Side-chain changes in a minibinder against thioredoxin domain-containing protein 17-like

The target was thioredoxin domain-containing protein 17-like from Aculeata, possibly a single domain of it. Its site combined helix, strand and loop surfaces, with aromatic and aliphatic side chains alongside charged ones. No experimental measurements were used; all structures and binding effects were computational predictions.

Target sequence: MVPSMERRYVQGYEKFLEVTNLGSIQEHPDYVLFTGTKLPDTGKSWCSDCVEAEPFIEAGFADAPQDTVLLIVEVGDRAFWKDPNCPFRTDRCTRLKVLPTLVKWRTEKRLEGSILLHNWCL

Starting binder, 94 residues: NKKLKLAMDWLMVVDFFEDAMSPKTKKAMKQIKKKLIEAYKKGIKDIKYKVEKDKDPNNKLVTLKINGKEKTFKIPKKKIGMVLRLIEAFKGLN

Predicted starting complex, target first:
């Protein structure tokens, strides 16, 4: 088995804050993916764009160094996300407009929505 | 100016993932970006590439030919799409 980069999973805004606000620099993720929460009956996100982006995101991290950390944040169900007062939308650190959003944590760099849906196959 | 935006979008994608690449892949991607940007600035229209198998099935060999000058890069198989999309976006600029 070839060691791969670390993926950490949290659900909801409170857990996201705990992981990102309490850790030392060594405990902070390098990247954060914000995605729609998986539905129990399908095992897939309610967010179809998030599902479609999965191969793009996998390819982007394909040869990442083993010490690379991706934090995957399931933001909540569709109703929670669609609320204009959703804390992920209003928080100055996240200010999300769309799902999926992939952020290089603690930088201004992010990939949003349609750019994550590009077909990489020619 | 849709062609330039597409090229800039793919540069942004490559830049975004740069620190999530192995050192060898990072070096190859920096060289590919540099060659494509230089070709654009010089108005070069003759950009060609080919993709070949590597002895390691997890990689591919990409040969980039710009104005007759060639260089071959070893790229992880799963990142070939990113590389080819970047090259194709630049082929359409000039």
């Amino acid at each position: 088995m070839v060691p791969s980069m670390e993926r950490r999973y949290v659900q909801g805004y409170e857990k996201f804050l705990e992981v990102t606000n309490l850790g030392s620099i060594q405990e902070h993720p390098d990247y954060v993916l914000f995605t729609g929460t998986k539905l129990p009956d399908t095992g897939k996100s309610w967010c179809s764009d998030c599902v479609e982006a999965e191969p793009f995101i996998e390819a982007g991290f394909a040869d990442a160094p083993q010490d690379t950390v991706l934090l995957i944040v399931e933001v909540g169900d569709r109703a929670f996300w669609k609320d204009p007062n959703c804390p992920f939308r209003t928080d100055r650190c996240t200010r999300l407009k769309v799902l999926p959003t992939l952020v290089k944590w603690r930088t201004e760099k992010r990939l949003e929505g349609s750019i994550l849906l590009h077909n990489w196959c020619l | 100016n849709k062609k330039l935006k597409l090229a800039m979008d793919w540069l942004m994608v490559v830049d975004f993932f740069e620190d999530a690449m192995s050192p060898k892949t990072k070096k190859a991607m920096k060289q590919i970006k540099k060659k494509l940007i230089e070709a654009y600035k010089k108005g070069i229209k003759d950009i060609k590439y080919k993709v070949e198998k590597d002895k390691d099935p997890n990689n591919k060999l990409v040969t980039l030919k710009i104005n007759g000058k060639e260089k071959t890069f070893k790229i992880p198989k799963k990142k070939i799409g990113m590389v080819l999309r970047l090259i194709e976006a630049f082929k359409g600029l000039n």

Each variant was made from the current lead, initially the starting binder, and compared with it.

The first variant, p.Gly81Tyr, replaced a glycine in binder helix 3 that grazed target Trp120. The model indicated that binding stayed about level. The tyrosine packed against target Phe56, Ala59 and Trp120, but contacts lost elsewhere with target Asp63 may have offset this. It was not kept.

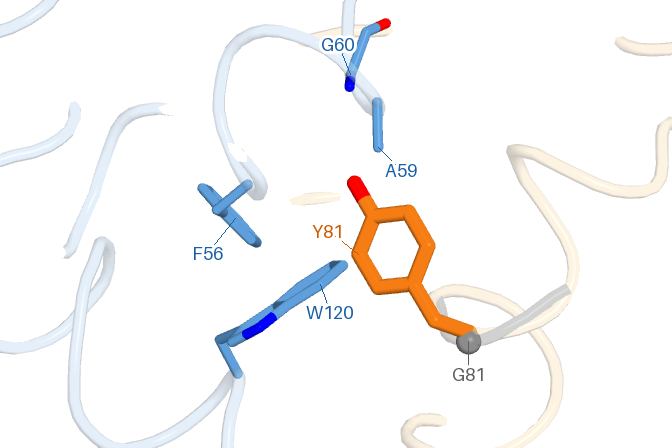
p.Gly81Tyr (old side chain gray, new orange) with target Phe56, Ala59 and Trp120 (blue). In every panel, a dashed line is a polar contact in that particular model; the description keeps to bonds found in a majority of the models.

The change p.Arg85Gly removed a helix 3 side chain that hydrogen-bonded to the target backbone at Asn119 and Cys121 and lay against Leu122. With it applied, predicted binding was roughly maintained. Glycine made no lasting contact, suggesting that the flexible arginine's bonds had been worth little. The current lead stood.

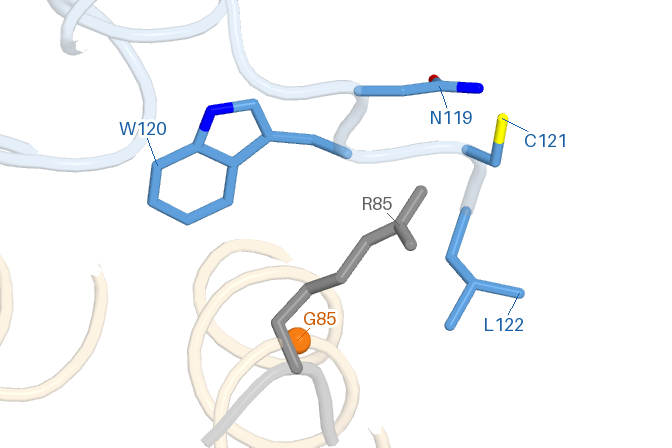
p.Arg85Gly with target Asn119, Cys121 and Leu122.

In helix 1, p.Met12Tyr was paired with p.Phe16Trp. Met12 had touched target Leu111 and Ile115, while Phe16 sat among target Tyr31, Leu102 to Lys104 and Lys109 to Leu111. According to the model, the pair likely diminished binding. Both residues kept their neighbors and added a hydrogen bond, but binder Asp19 lost its salt bridge to target Lys104. The extra bulk may have displaced it.

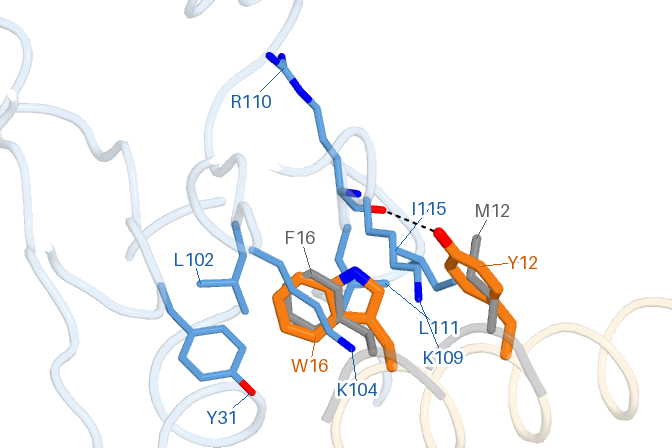
p.Met12Tyr and p.Phe16Trp with target Tyr31, Lys104, Leu111 and Ile115.

Another variant combined p.Phe17Tyr and p.Glu88Leu. Phe17, in helix 1, had packed against target Phe56, Gly60, Phe61, Leu102 and Leu111; Glu88 had no regular partner. Predicted binding went down. Leu88 also found no partner, and Tyr17 exchanged target Phe56 for Trp120. A hydroxyl may have suited this nonpolar patch poorly, although its effect was not isolated.

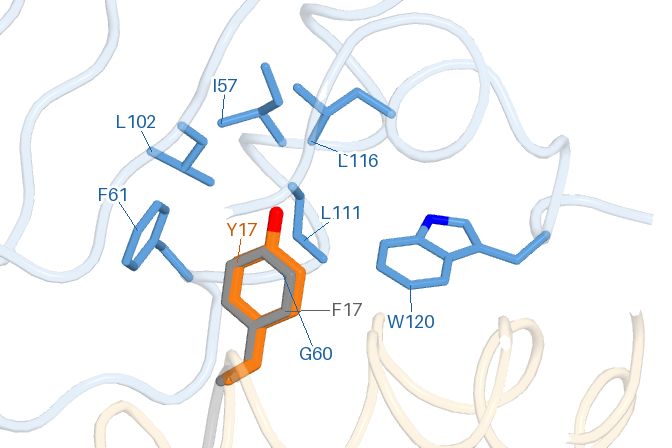
p.Phe17Tyr with target Gly60, Phe61, Leu102 and Trp120.

The change p.Val13Glu, at a helix 1 residue resting on target Phe56 and Ile115, came with p.Arg85Leu, at the arginine bonded to the target backbone. Affinity was estimated to be lower than the current lead's. Glu13 hydrogen-bonded to target His118 but left Ile115, and Leu85 touched only Trp120. Since arginine had appeared dispensable, a charge among nonpolar residues was the likelier cost.

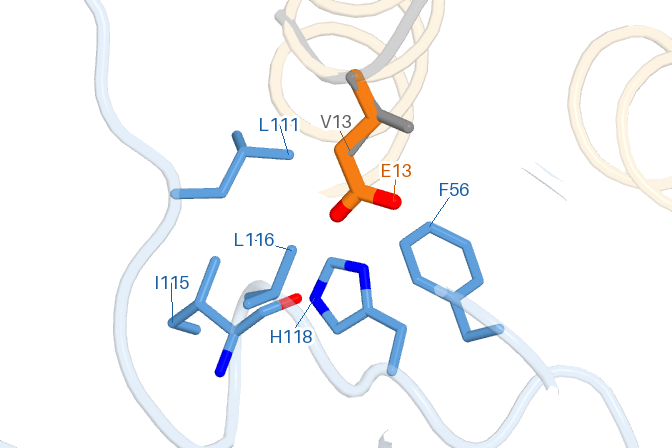
p.Val13Glu with target Phe56, Ile115 and His118.

In helix 3, p.Lys79Ala shortened a residue that salt-bridged target Asp63 and hydrogen-bonded to the Gly60 backbone. The model indicated a stronger interface, and this variant became the current lead. Alanine merely packed against Asp63, while binder Asp9, Lys78 and Glu88 gained contacts with target His118, Asp63 and Leu122, respectively. The smaller side chain perhaps let the binder settle differently.

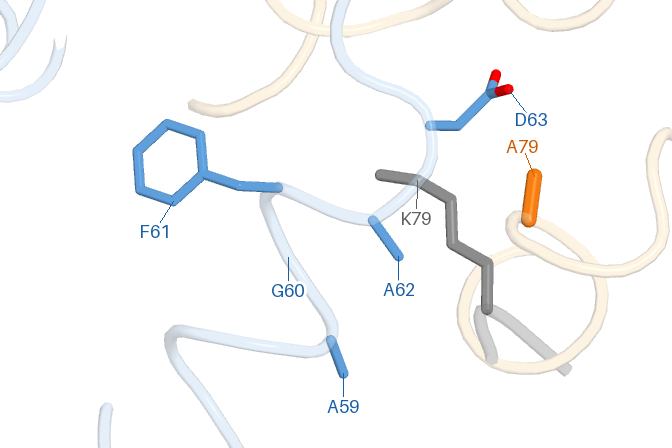
p.Lys79Ala with target Gly60 and Asp63.

Next came p.Val13Ile with p.Arg85Asn. Val13 now touched target Phe56 and Trp120, and Arg85 lay along Asn119 to Leu122. With both applied, predicted binding was enhanced, and both were carried forward. Ile13 bridged target Phe56 and Ile115, while Asn85 kept Leu122 and a hydrogen bond to the Trp120 backbone. Fuller nonpolar packing or a less flexible polar side chain could have been responsible.

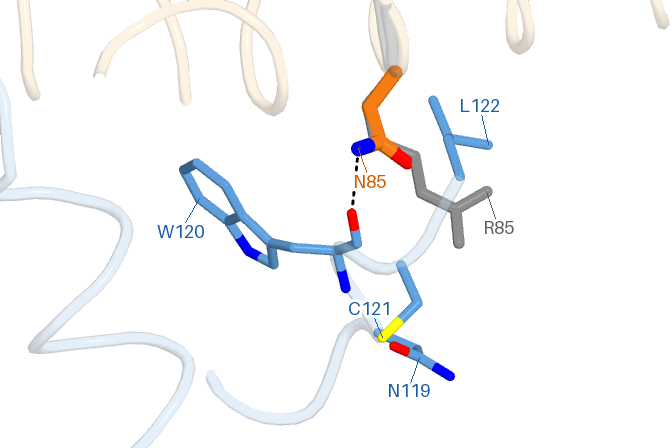
p.Arg85Asn with target Asn119, Trp120 and Leu122.

The pair p.Phe17Arg and p.Met21His altered the ring lying on target Phe56, Gly60, Phe61 and Leu102, and a loop residue that brushed target Asp63 and Pro65. The model suggested that binding was greatly diminished. It could not place the binder reliably, so new contacts were unknown. Burying arginine's charge was a plausible cause.

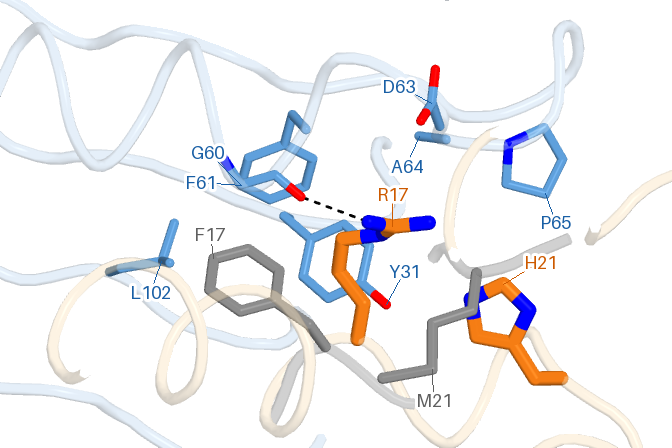
p.Phe17Arg and p.Met21His with target Phe61, Asp63, Pro65 and Leu102.

The change p.Trp10Lys replaced a helix 1 ring stacked against target His118 and Trp120. Predicted binding fell. Lysine only skimmed that loop, and binder Asp9 lost its hydrogen bond to His118. A narrow, charged chain probably could not replace the broad indole surface.

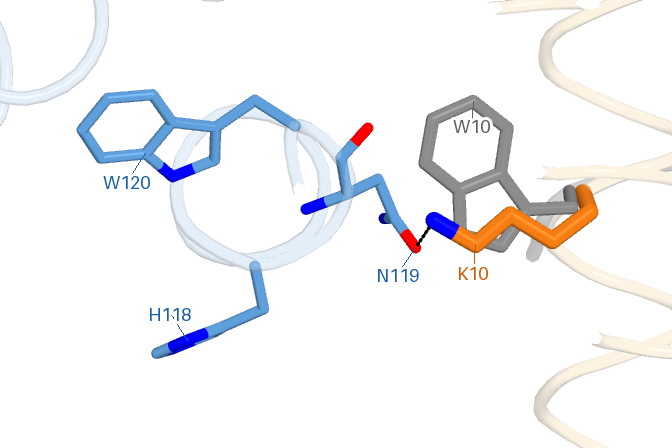
p.Trp10Lys with target His118, Asn119 and Trp120.

Together, p.Asp15Asn and p.Asp19Ala removed the charges that paired with target Lys109 and Lys104, respectively. Estimated affinity was below that of the current lead. Asn15 held no lasting contact, and Ala19 scarcely reached target Tyr31 and Lys104. At least one salt bridge therefore seemed to matter.

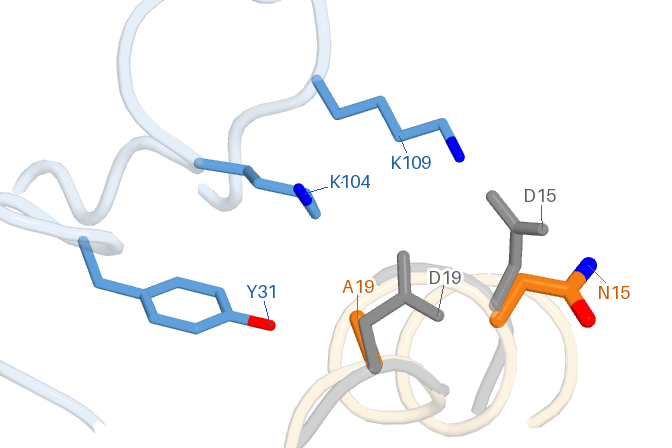
p.Asp15Asn and p.Asp19Ala with target Tyr31, Lys104 and Lys109.

A further variant combined p.Trp10Tyr, at the ring on target His118 and Trp120, with p.Phe17Tyr, at the ring on the Phe56 and Phe61 patch. The model indicated a weaker interface. Tyr10 kept its partners and hydrogen-bonded to the target Asn119 backbone, but binder Tyr17 and Ile13 both lost target Phe56. This echoed the earlier Tyr17 variant, again suggesting a poor fit for the hydroxyl.

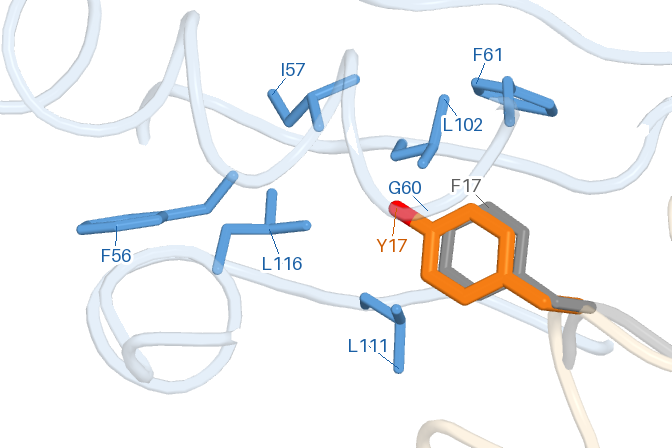
p.Phe17Tyr with target Phe56, Phe61, Leu102 and Leu111.

The pair p.Asp15Trp and p.Phe17Asn replaced the partner of target Lys109 and the ring on that same nonpolar patch. With both applied, predicted binding was sharply reduced. No dependable bound arrangement emerged. Losing a salt bridge and an aromatic anchor together may have been too much, but their effects could not be separated.

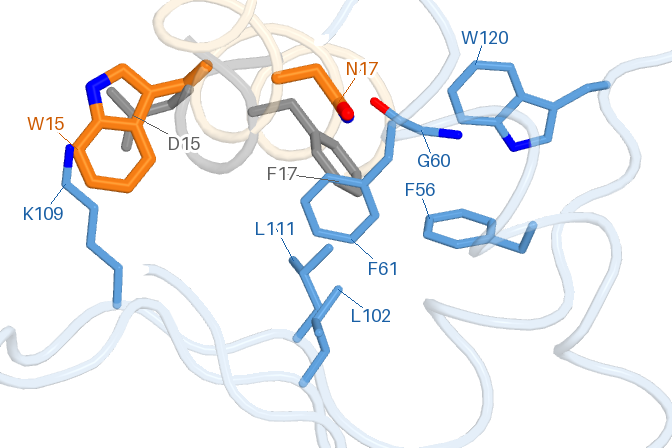
p.Asp15Trp and p.Phe17Asn, overlaid on the earlier design's pose, with target Phe56, Phe61 and Lys109.

The change p.Met12Leu concerned the residue lying across target Leu111 and Ile115. According to the model, it likely had little effect on binding. Leucine kept both contacts, so either aliphatic side chain seemed adequate. Methionine was retained.

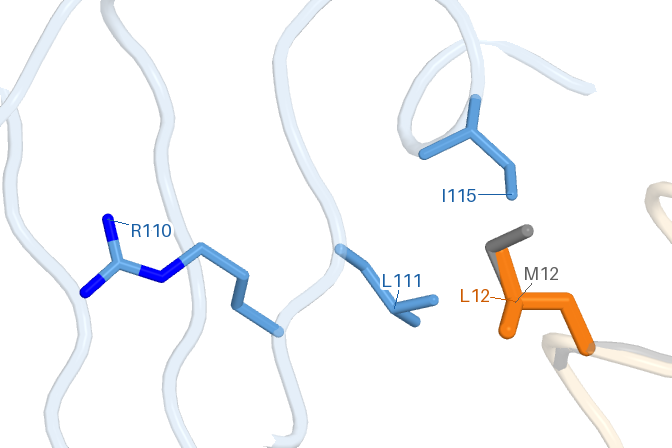
p.Met12Leu with target Leu111 and Ile115.

Alone, p.Phe16Tyr added a hydroxyl to the ring set between target Tyr31 and the strands bearing Leu102 and Leu111. Predicted binding declined. Tyrosine kept most of the packing and hydrogen-bonded to the target backbone from Leu102 to Lys104. Those bonds perhaps failed to repay the cost of burying the hydroxyl.

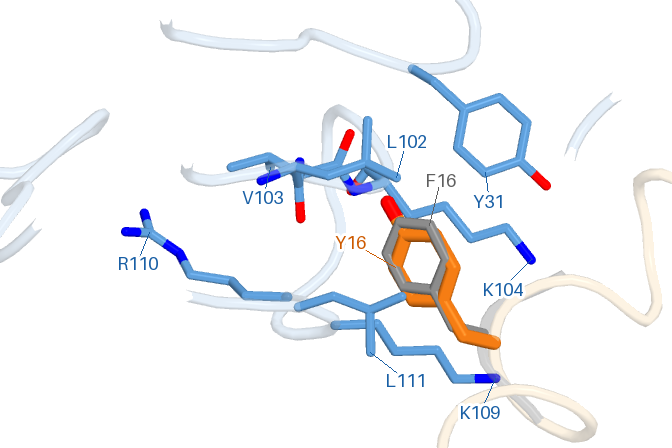
p.Phe16Tyr with target Tyr31, Leu102, Val103 and Lys104.

In helix 3, p.Leu84Ile altered a residue touching target Leu122. The variant's affinity was estimated to be lower than the current lead's. Isoleucine still touched Leu122, and the contacts did not explain the decline; its branching near the backbone may have suited the helix less well.

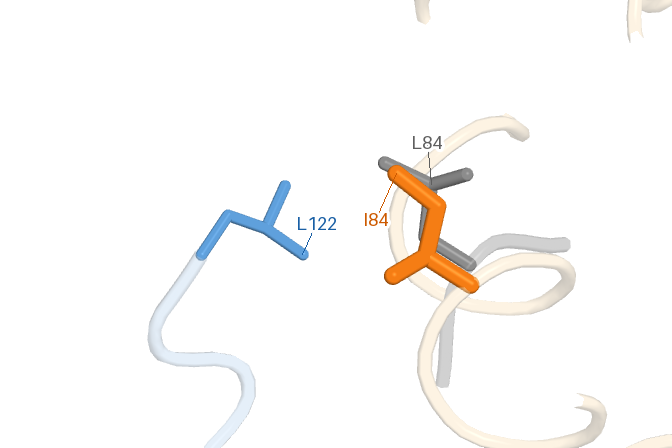
p.Leu84Ile with target Leu122.

The change p.Trp10Tyr, at the ring on target His118 and Trp120, was combined with p.Thr25Leu, at a helix 2 residue hydrogen-bonded to target Asp63. The model indicated a much weaker interface. Tyr10 held only a bond to the target Asn119 backbone, and Leu25 touched Asp63 without bonding. Binder Lys78, Ala79 and Leu84 also lost contacts, suggesting that helix 3 had shifted.

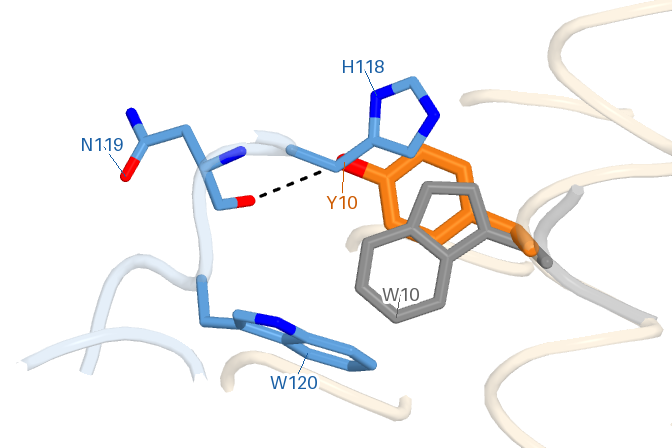
p.Trp10Tyr with target His118, Asn119 and Trp120.

The pair p.Phe16Leu and p.Thr25Asn replaced the ring against the target strands and the hydroxyl bonded to target Asp63. With both applied, predicted binding was reduced. Asn25 preserved that bond, but Leu16 no longer reached target Val103 or Arg110, and binder Lys78 and Ala79 left Asp63. Leucine may have underfilled the site, although neither change was tested alone.

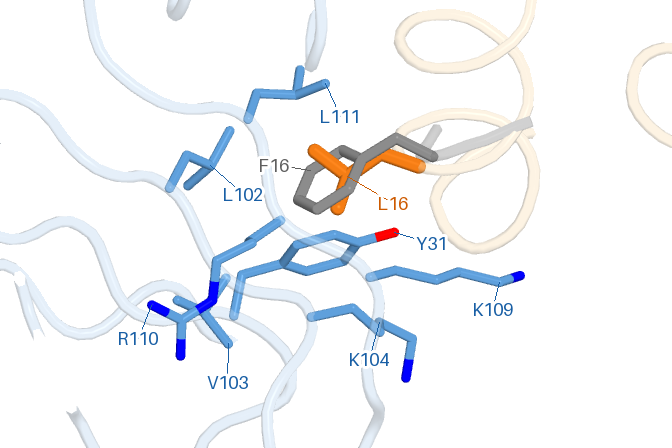
p.Phe16Leu with target Tyr31, Val103, Arg110 and Leu111.

The best design overall carried p.Val13Ile, p.Lys79Ala and p.Arg85Asn. It was predicted to bind better than the starting binder, with a confidently modelled interface.

Final sequence: NKKLKLAMDWLMIVDFFEDAMSPKTKKAMKQIKKKLIEAYKKGIKDIKYKVEKDKDPNNKLVTLKINGKEKTFKIPKKAIGMVLNLIEAFKGLN

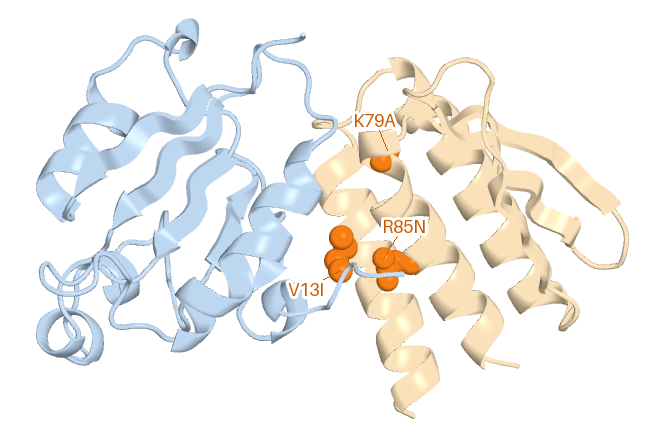
The final complex, with the target pale blue, the binder pale orange and the changed side chains as orange spheres.

The predictions favored a nonpolar face on binder helix 1: Phe16 against the target strands, Phe17 on target Phe56 and Phe61, and Trp10 against target His118 and Trp120. Every variant replacing one of these rings fared worse, although only p.Trp10Lys and p.Phe16Tyr were tested alone. Beside them, aliphatic residues suited the surface around target Ile115, with isoleucine at binder position 13 and methionine or leucine at 12.

Around this core, the predictions favored aspartates at binder positions 15 and 19 facing the target lysines, and a hydrogen-bond donor such as Thr25 facing target Asp63. In helix 3 they favored alanine over lysine at 79 and leucine over isoleucine at 84, while 85 did not need arginine. They argued against charged or polar groups in the nonpolar core, and against assuming that an added hydrogen bond or salt bridge would improve binding.